# Nanobody variants against a Hyphomicrobiales DUF3572 protein

The target is a DUF3572 domain-containing protein from Hyphomicrobiales.

Target sequence: MPIKDRSSDRTPARVRAAADQLAITALSFLARDPERIGRFLADTGIGPGDLRSAASQSGFGAGVLAFLLSDESLLLEFTANEGFRPEDVSRAQDVLNPPFDPDAPAQREF

Starting nanobody, numbered sequentially along the chain: EVQLVESGGGLVQAGGSLRLFCAASGFLFSISYMAWLRQAPGKRREWVATINSSGSTGYADSVKDRFTISRDNAKNTVSLQMNSLKPEDTAIYFCARVFNFPPNGEGWKVKYWGQGTQVTVSS

Modelled complex:
């Protein structure tokens, strides 16, 4: 394998893989605490019995990061504990969350 | 305490322009996704424009090329420049902090709402 620049993110696949790994780390962090993972499930509408199925679906990682980004106290605890900056999490979310489509079906309630 | 305070609404003639502002406080604005939504009388609330933390934007087809969402992370503000206004743009406009959780098809959700600012476009 050619030696890769460790700071390079020139390839989309490398950028995506790093974001995916951060999301996995974030899920592991939440799962260590039943109350944190419980809040994630409640906020996202995932039943406890549906977590395995949801975790294998496209977009799940973006959802985990969105949950962290919605709770500043938890985000700051995660980043301090795992050695990231809040910017690293938001950048990963931007990579995993494709452009918004405002013409998608309307949400039931706001 | 989270606050989103809209301003800049008013009465304008068709073809005119307005700029809405949203002042945000009580959360980490620079990493937040923000949006403008609107609700016309007798209609459901609808998405108007979105902006992610890095400044990438999305627009409803009905406002595309006429409206521009922008953010100023130094001032914790979101703006909506509205050009070529039509009577159909008459609505209460809401600033919102939003997030997206797509795995179960739930889509975009509003975490916090502003109080809204009225925009009225006369023919």
């Amino acid at each position: 394998m050619p030696i890769k620049d460790r700071s390079s993110d020139r390839t989309p696949a490398r950028v995506r893989a790093a974001a995916d790994q951060l999301a996995i780390t974030a899920l592991s962090f939440l799962a260590r605490d039943p109350e944190r993972i419980g809040r994630f499930l409640a906020d996202t509408g995932i039943g406890p019995g549906d977590l395995r199925s949801a975790a294998s679906q496209s977009g799940f990682g973006a959802g985990v990061l969105a949950f962290l980004l919605s709770d500043e106290s938890l985000l700051l605890e995660f980043t301090a504990n795992e050695g990231f900056r809040p910017e690293d999490v938001s950048r990963a979310q931007d990579v995993l969350n494709p452009p918004f489509d405002p013409d998608a079906p309307a949400q039931r309630e706001f | 305490e989270v606050q989103l305070v809209e301003s800049g609404g008013g009465l304008v003639q068709a073809g005119g322009s307005l700029r809405l502002f949203c002042a945000a406080s009580g959360f980490l604005f620079s990493i937040s996704y923000m949006a403008w939504l609107r609700q016309a009388p007798g209609k459901r609330r609808e998405w108007v424009a979105t902006i992610n933390s890095s400044g990438s934007t999305g627009y409803a087809d009905s406002v595309k090329d006429r409206f521009t969402i922008s953010r100023d992370n130094a001032k914790n503000t979101v703006s909506l420049q509205m050009n070529s206004l039509k009577p159909e743009d008459t609505a209460i406009y809401f600033c919102a902090r939003v997030f997206n959780f797509p795995p179960n098809g739930e889509g975009w959700k509003v975490k916090y709402w502003g109080q809204g600012t009225q925009v009225t476009v006369s023919s």

All structures and binding outcomes here come from computational prediction, and none was measured in the lab.

## The CDR2 and CDR3 contacts

The first mutant, Asn52Tyr + Lys111Asn, comes out behind the starting design in the prediction. Originally, Asn52 in CDR2 just grazes target Asp94, and Lys111 in CDR3 does the same to target Ser70. The mutant cannot be placed reliably on the target. A bulky ring may crowd CDR2, or the lysine may be missed, but the two effects cannot be separated. Neither change is kept.

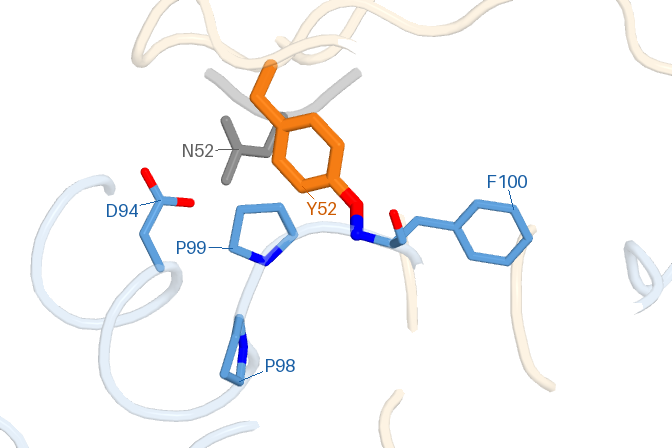
Asn52Tyr near target Asp94, Pro98, Pro99 and Phe100, with the old side chain gray, the new one orange and target residues blue. These views use one predicted model apiece and draw its polar contacts as dashes; some don't hold up in repeat predictions, and the text doesn't count them.

Trp108Val, in CDR3, leaves predicted binding about the same. The tryptophan lies against target Asn97 and Phe100, whereas the much smaller valine finds no lasting partner. The nanobody shifts, giving up framework contacts with target Phe100 and Phe110 while its loops pick up target Ser70, Glu87 and Ser90. That trade may explain the tie, and Trp108 stays.

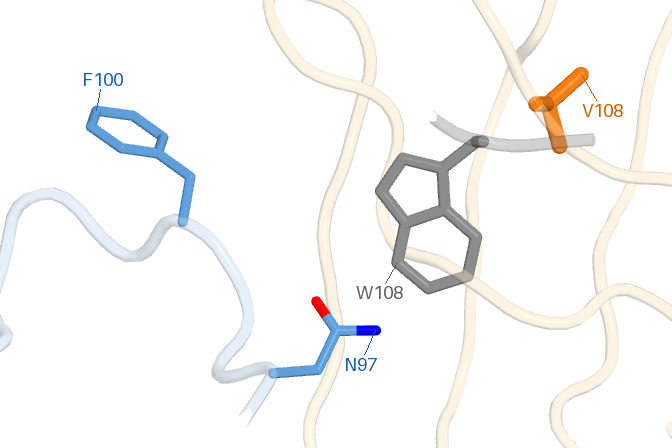
Trp108Val beside target Asn97 and Phe100.

With Phe101Gly, also in CDR3, the modelled interaction is essentially unchanged. The ring rests on target Thr44 and Gly63, and glycine retains only a faint contact with the latter. Binder Ile31 meanwhile reaches target Glu87. The ring appears dispensable in the starting design, but removing it brings no benefit, so it remains.

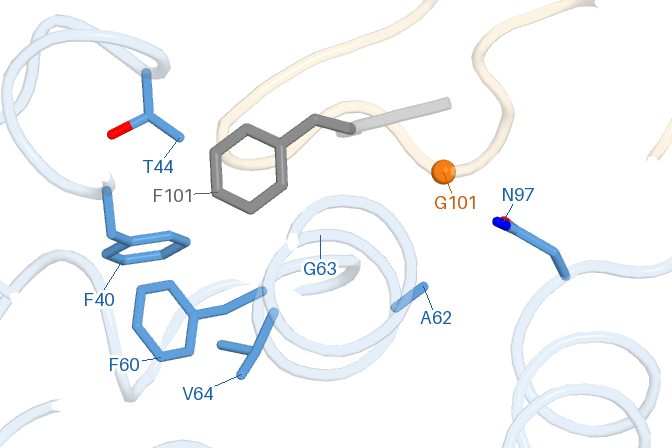
Phe101Gly among target residues including Thr44, Phe60 and Gly63.

Ser53Leu, in CDR2, is expected to reduce affinity. The serine hydrogen-bonds to target Asp94, and with leucine there the model finds no dependable binding mode. A likely reason is that leucine puts hydrophobic bulk beside a carboxylate while removing its hydrogen-bond partner. The change is dropped.

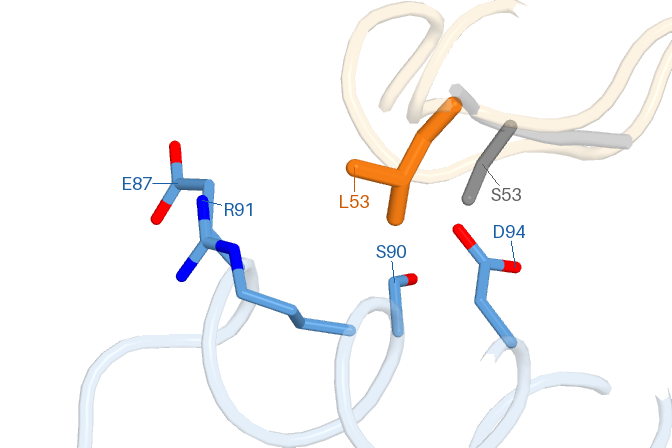
Ser53Leu near target Glu87, Ser90, Arg91 and Asp94.

Ser53Thr comes out level with the starting design in the prediction. Threonine keeps a hydroxyl and the hydrogen bond to target Asp94, and it also leans on target Ser90, while framework Arg45 loses contact with target Phe110. Set beside leucine, this suggests that a small hydroxyl side chain suits the site. Serine is retained.

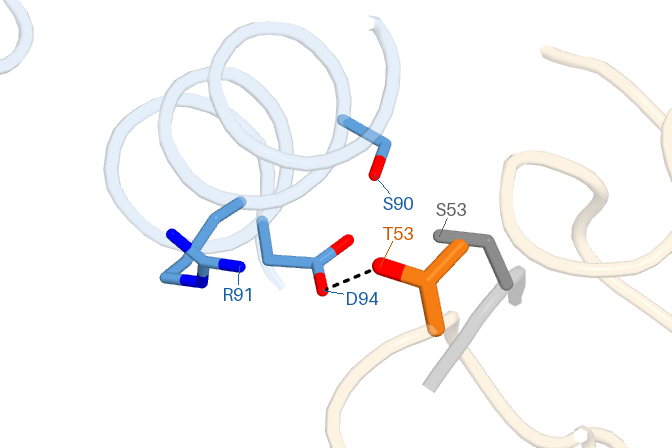
Ser53Thr with target Ser90, Arg91 and Asp94.

## CDR1 and the CDR3 tryptophan

Tyr33Ile, in CDR1, makes predicted binding much stronger. The tyrosine sits against target Gln93 and hydrogen-bonds to Asp94, while isoleucine only brushes those residues and target Asn97. However, binder Ser53 gains a hydrogen bond to target Ser90, and binder Phe99 settles against target Ser70. Perhaps the large ring was keeping neighbouring loops from seating well, at a cost greater than its own contacts were worth. This becomes the best design so far.

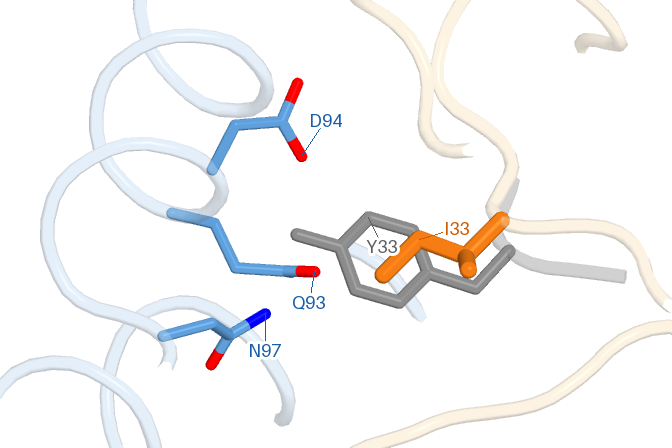
Tyr33Ile facing target Gln93, Asp94 and Asn97.

On that background, Trp108Ile falls far behind in the prediction. The broad indole surface that covered target Asn97 and Phe100 is gone, and the complex can no longer be modelled with confidence. Since valine was tolerated in the starting design, the need for tryptophan may depend on how the rest of the binder sits. Trp108 is kept.

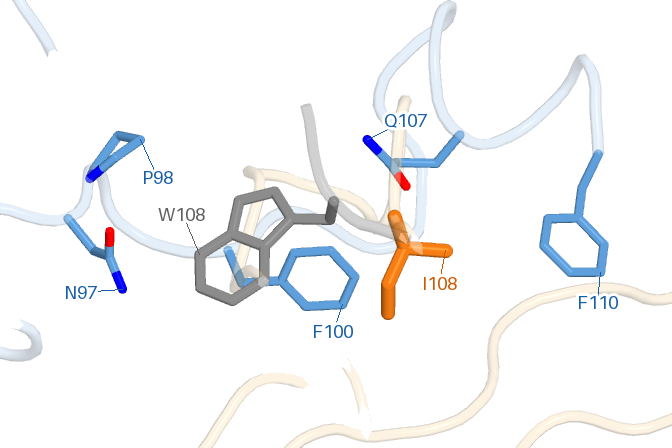
Trp108Ile laid onto the earlier design's pose, near target Asn97, Pro98, Phe100, Gln107 and Phe110.

The modelled interaction gets stronger with Leu28Ile, in CDR1. Both residues rest against target Glu72 and hydrogen-bond to it through their backbone, so the contacts do not explain the gain. Isoleucine branches closer to the main chain and might steady the loop. The best design so far now carries Leu28Ile + Tyr33Ile.

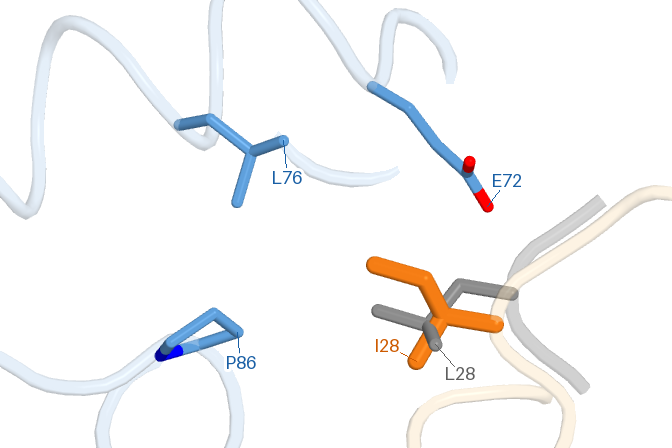
Leu28Ile near target Glu72, Leu76 and Pro86.

## The target's Asp94 helix and Gln57–Phe60 stretch

Ser53Lys is expected to reduce affinity sharply. In the best design so far, Ser53 hydrogen-bonds to target Ser90 and Asp94, with a backbone bond to Asp94 as well. Lysine replaces this network with a salt bridge to Asp94 and simple packing against Ser90. Although some contacts form elsewhere, binder Ile31, Trp47 and Asn52 lose target Leu69, Phe100 and Asp94, respectively. Complementary charge apparently cannot make up for the poor fit of a long side chain, and the change is discarded.

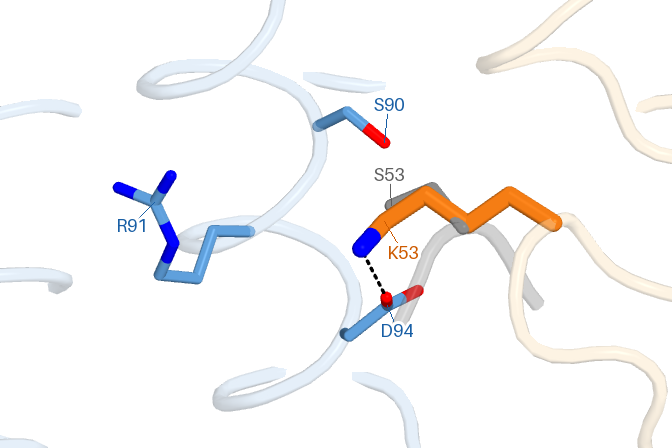
Ser53Lys beside target Ser90, Arg91 and Asp94.

Pro103Ala, in CDR3, makes no real difference to predicted binding. Proline lies along the target from Gln57 to Phe60, and alanine keeps only the Gly59 and Phe60 end of that patch. Next door, binder Asn104 gains a hydrogen bond to the backbone of target Thr44, which may compensate. The proline ring seems optional, but this mutant is not carried forward.

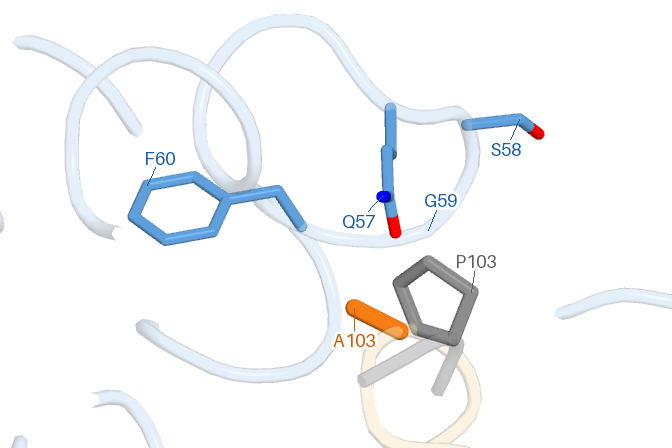
Pro103Ala along target Gln57, Ser58, Gly59 and Phe60.

For Ile31Val + Ser53Thr, spanning CDR1 and CDR2, predicted binding is much weaker. Valine meets the same target residues as isoleucine: Leu69, Pro86, Glu87 and Ser90. Threonine keeps a hydrogen bond to target Asp94 but lacks serine's backbone bond to it and the bond to Ser90, and binder Ser54 also loses a bond to Asp94. The CDR2 network may have become less tolerant of threonine since Tyr33Ile, though this pair cannot assign blame. Both changes are dropped.

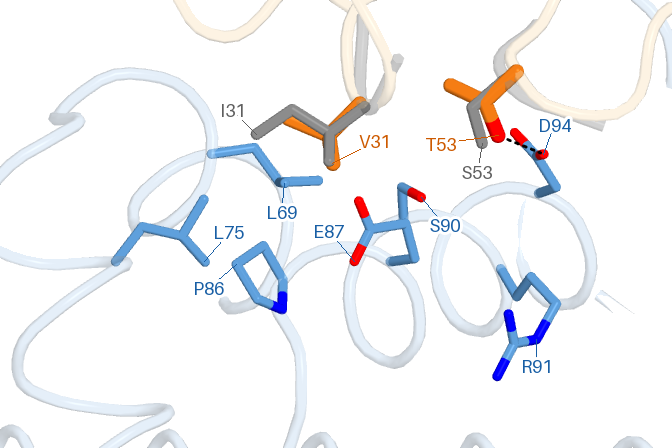
Ile31Val + Ser53Thr with target residues including Leu69, Pro86, Ser90 and Asp94.

The modelled interaction gets far weaker with Pro103Asp. Where proline covers target Gln57 through Phe60, aspartate hardly reaches Gly59. New contacts appear around target Asn97 and Pro99, but binder Ser53 loses its backbone bond to target Asp94, and binder Phe99 leaves target Leu69. Because alanine is tolerated, the likelier problem is the cost of taking a carboxylate out of water at this uncharged patch. Aspartate is not kept.

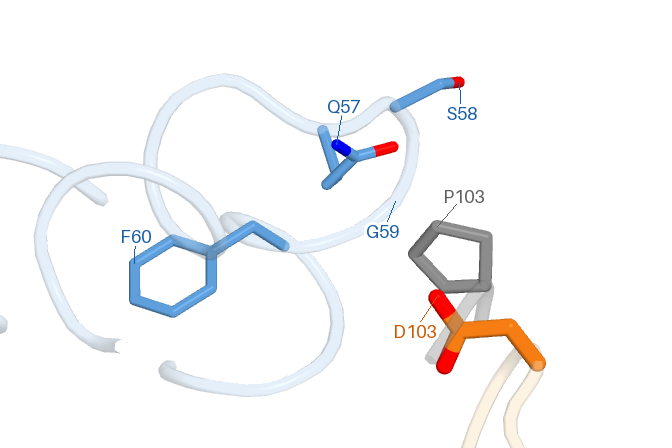
Pro103Asp next to target Gln57, Ser58, Gly59 and Phe60.

## Along CDR3

Lys111Thr, near the end of CDR3, comes out far behind in the prediction. Lysine hydrogen-bonds to the backbone of target Ser70 and lies against target Phe110, whereas threonine holds on to neither. The binder moves, and although its Phe101 gains target Asp43 and Thr44, Ser53 loses its backbone bond to target Asp94 and Arg97 its bond to target Leu69. Lysine's long carbon chain and terminal amine probably help set the binding orientation, and it stays.

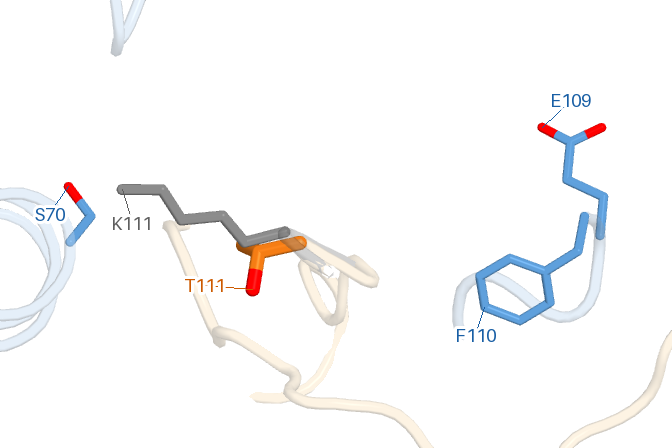
Lys111Thr near target Ser70, Glu109 and Phe110.

Pro103Ala + Asn104Gly, in the middle of CDR3, is expected to enhance affinity. Alanine keeps target Gln57 and Phe60 from proline's patch. Asn104 rested on target Ile46, while glycine only skims that area. The new packing is nearby: binder Phe99 reaches target Ala66, and binder Phe101 meets target Thr44 and Gly63.

Pro103Ala alone was neutral on the same background, so the gain seems to require glycine, by itself or together with alanine. Extra backbone freedom may let the two aromatic rings settle more closely. Both changes join the best design so far.

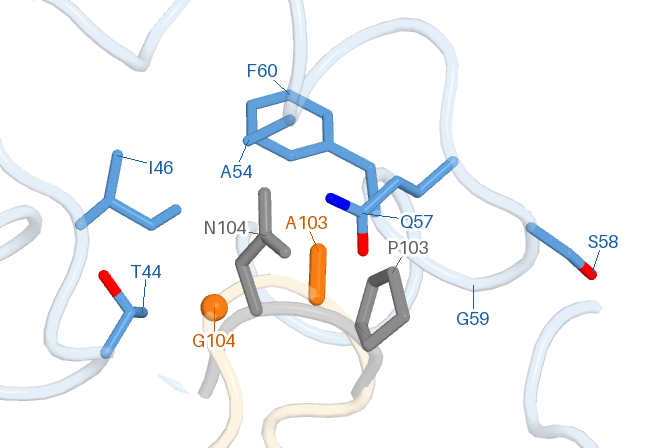
Pro103Ala + Asn104Gly among target residues including Thr44, Ile46, Gln57 and Phe60.

With Asn100Gln, predicted binding is much weaker. The binder's asparagine hydrogen-bonds to target Asn97, and glutamine keeps that bond while adding one to target Gln93. Yet the nanobody is displaced: its Arg97 loses the bond to target Leu69, and framework Trp47 lets go of target Ala104 and Ala106. One extra methylene seems to improve local contacts at the expense of the overall fit, so asparagine remains.

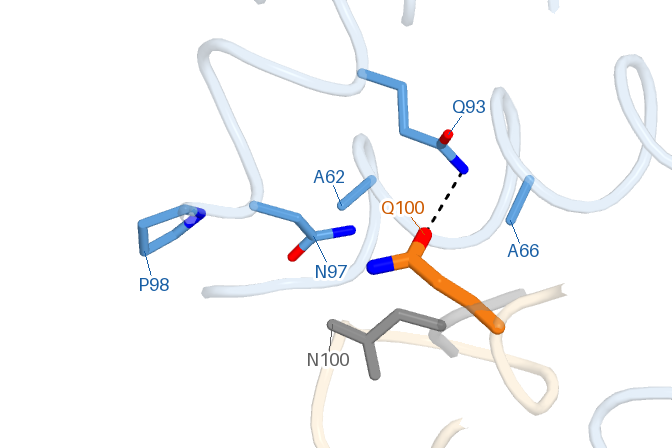
Asn100Gln with target Ala62, Ala66, Gln93, Asn97 and Pro98.

Arg97Trp + Ala103His comes out behind in the prediction. At the base of CDR3, arginine donates a hydrogen bond to the backbone of target Leu69, a residue that tryptophan only grazes. Histidine extends alanine's contacts to target Ile46 and Ala54 and hydrogen-bonds to Gln57, while binder Val110 loses its backbone pairing with target Phe110. Losing the arginine is a plausible cause, but neither change is tested alone, and neither is kept.

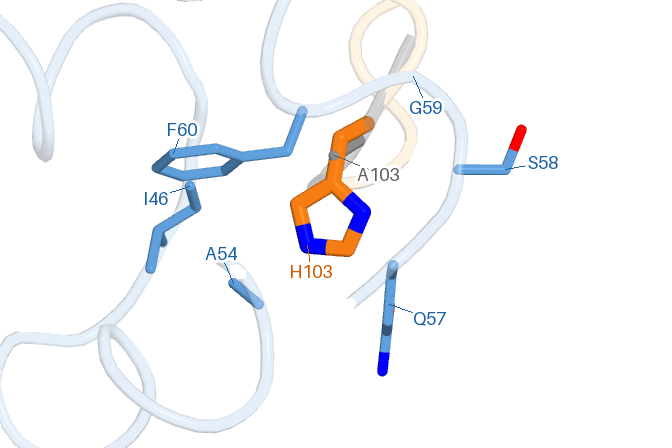
Ala103His near target Ile46, Ala54, Gln57 and Phe60.

Pro102Val weakens the modelled interaction. This binder proline touches target Gly59 and Pro98, but valine makes no consistent contact. Its neighbours suffer too, as binder Phe99, Asn100 and Phe101 lose their respective interactions with target Phe110, Asn97 and Thr44. Proline's restricted backbone probably holds this stretch in shape, and it is retained.

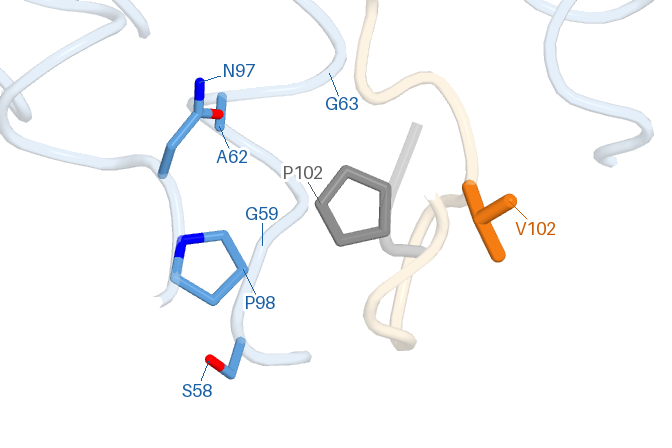
Pro102Val among target residues including Gly59, Gly63, Asn97 and Pro98.

## The surface around target Leu69

Phe99Val, in CDR3, is expected to reduce affinity. The ring spans target Ala66, Leu69, Ser70 and Phe110, while valine manages only a glancing contact with Ser70. Despite small gains elsewhere, binder Gly105 and Glu106 also lose their backbone hydrogen bonds to target Arg108. Hydrophobicity alone seems insufficient without the reach to cover this patch, so Phe99 stays.

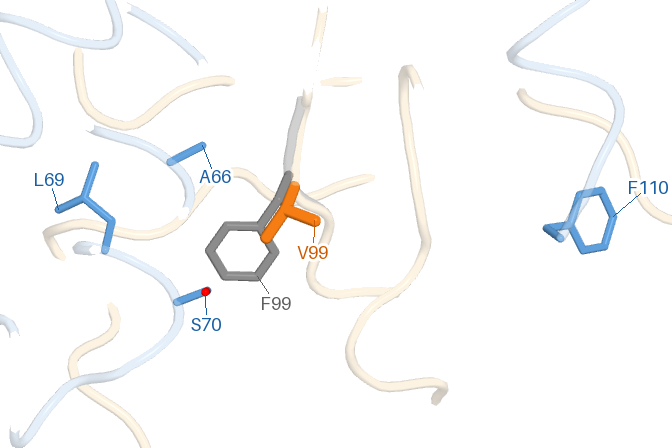
Phe99Val facing target Ala66, Leu69, Ser70 and Phe110.

Ile31Val on its own leaves predicted binding about where it was. The smaller CDR1 residue still meets target Leu69, Pro86, Glu87 and Ser90, and binder Ile28 adds a contact with Pro86. This points to threonine, or the combination, as the trouble in Ile31Val + Ser53Thr, although CDR3 differs between the two backgrounds. Ile31 is kept.

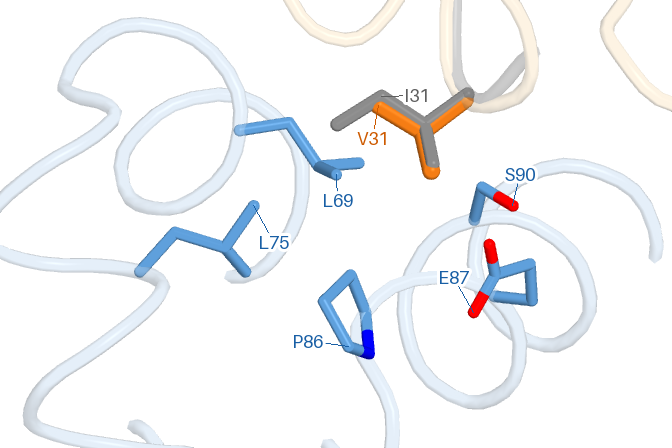
Ile31Val near target Leu69, Leu75, Pro86, Glu87 and Ser90.

## The interface as a whole

The best design overall is Leu28Ile + Tyr33Ile + Pro103Ala + Asn104Gly. Its predicted binding is much stronger than that of the starting nanobody, and its interface is modelled with confidence.

Final sequence: EVQLVESGGGLVQAGGSLRLFCAASGFIFSISIMAWLRQAPGKRREWVATINSSGSTGYADSVKDRFTISRDNAKNTVSLQMNSLKPEDTAIYFCARVFNFPAGGEGWKVKYWGQGTQVTVSS

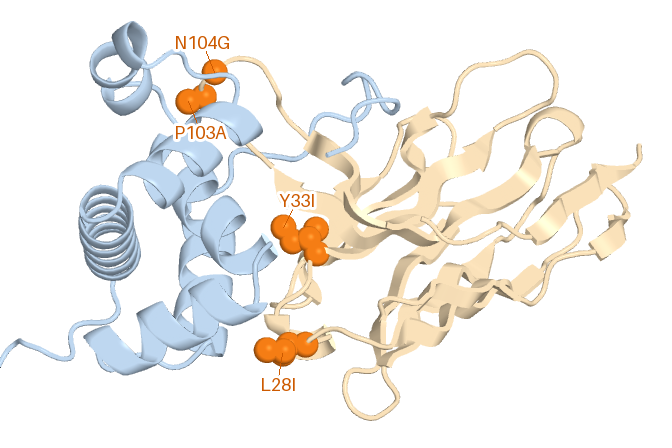
The final complex, with the target pale blue, the binder pale orange and side chains that differ from the start as orange spheres.

Along the target's Ser90–Asp94 helix, the predictions favor compact binder residues. Ser53 and Ser54 supply the hydrogen bonds, and position 33 does better with isoleucine than with tyrosine. Leucine and lysine are best avoided at 53, where threonine is shown to be tolerated only in the starting design. Elsewhere in CDR1, isoleucine is preferred at 28, beside target Glu72, and either isoleucine or valine serves at 31.

In CDR3, the predictions favor a large aromatic at 99 for the patch around target Leu69 and, once Ile33 is present, tryptophan at 108 against target Phe100. Polar side chains need a suitable length: short Asn100 for target Asn97, and long Lys111 and probably Arg97 for the target backbone at Ser70 and Leu69. The middle of the loop does best with proline at 102, a small uncharged residue at 103 and glycine at 104. Avoid aspartate at 103 and shorter side chains at 99 or 111, and be wary of any added hydrogen bond or salt bridge that disturbs the modelled fit of the surrounding loops.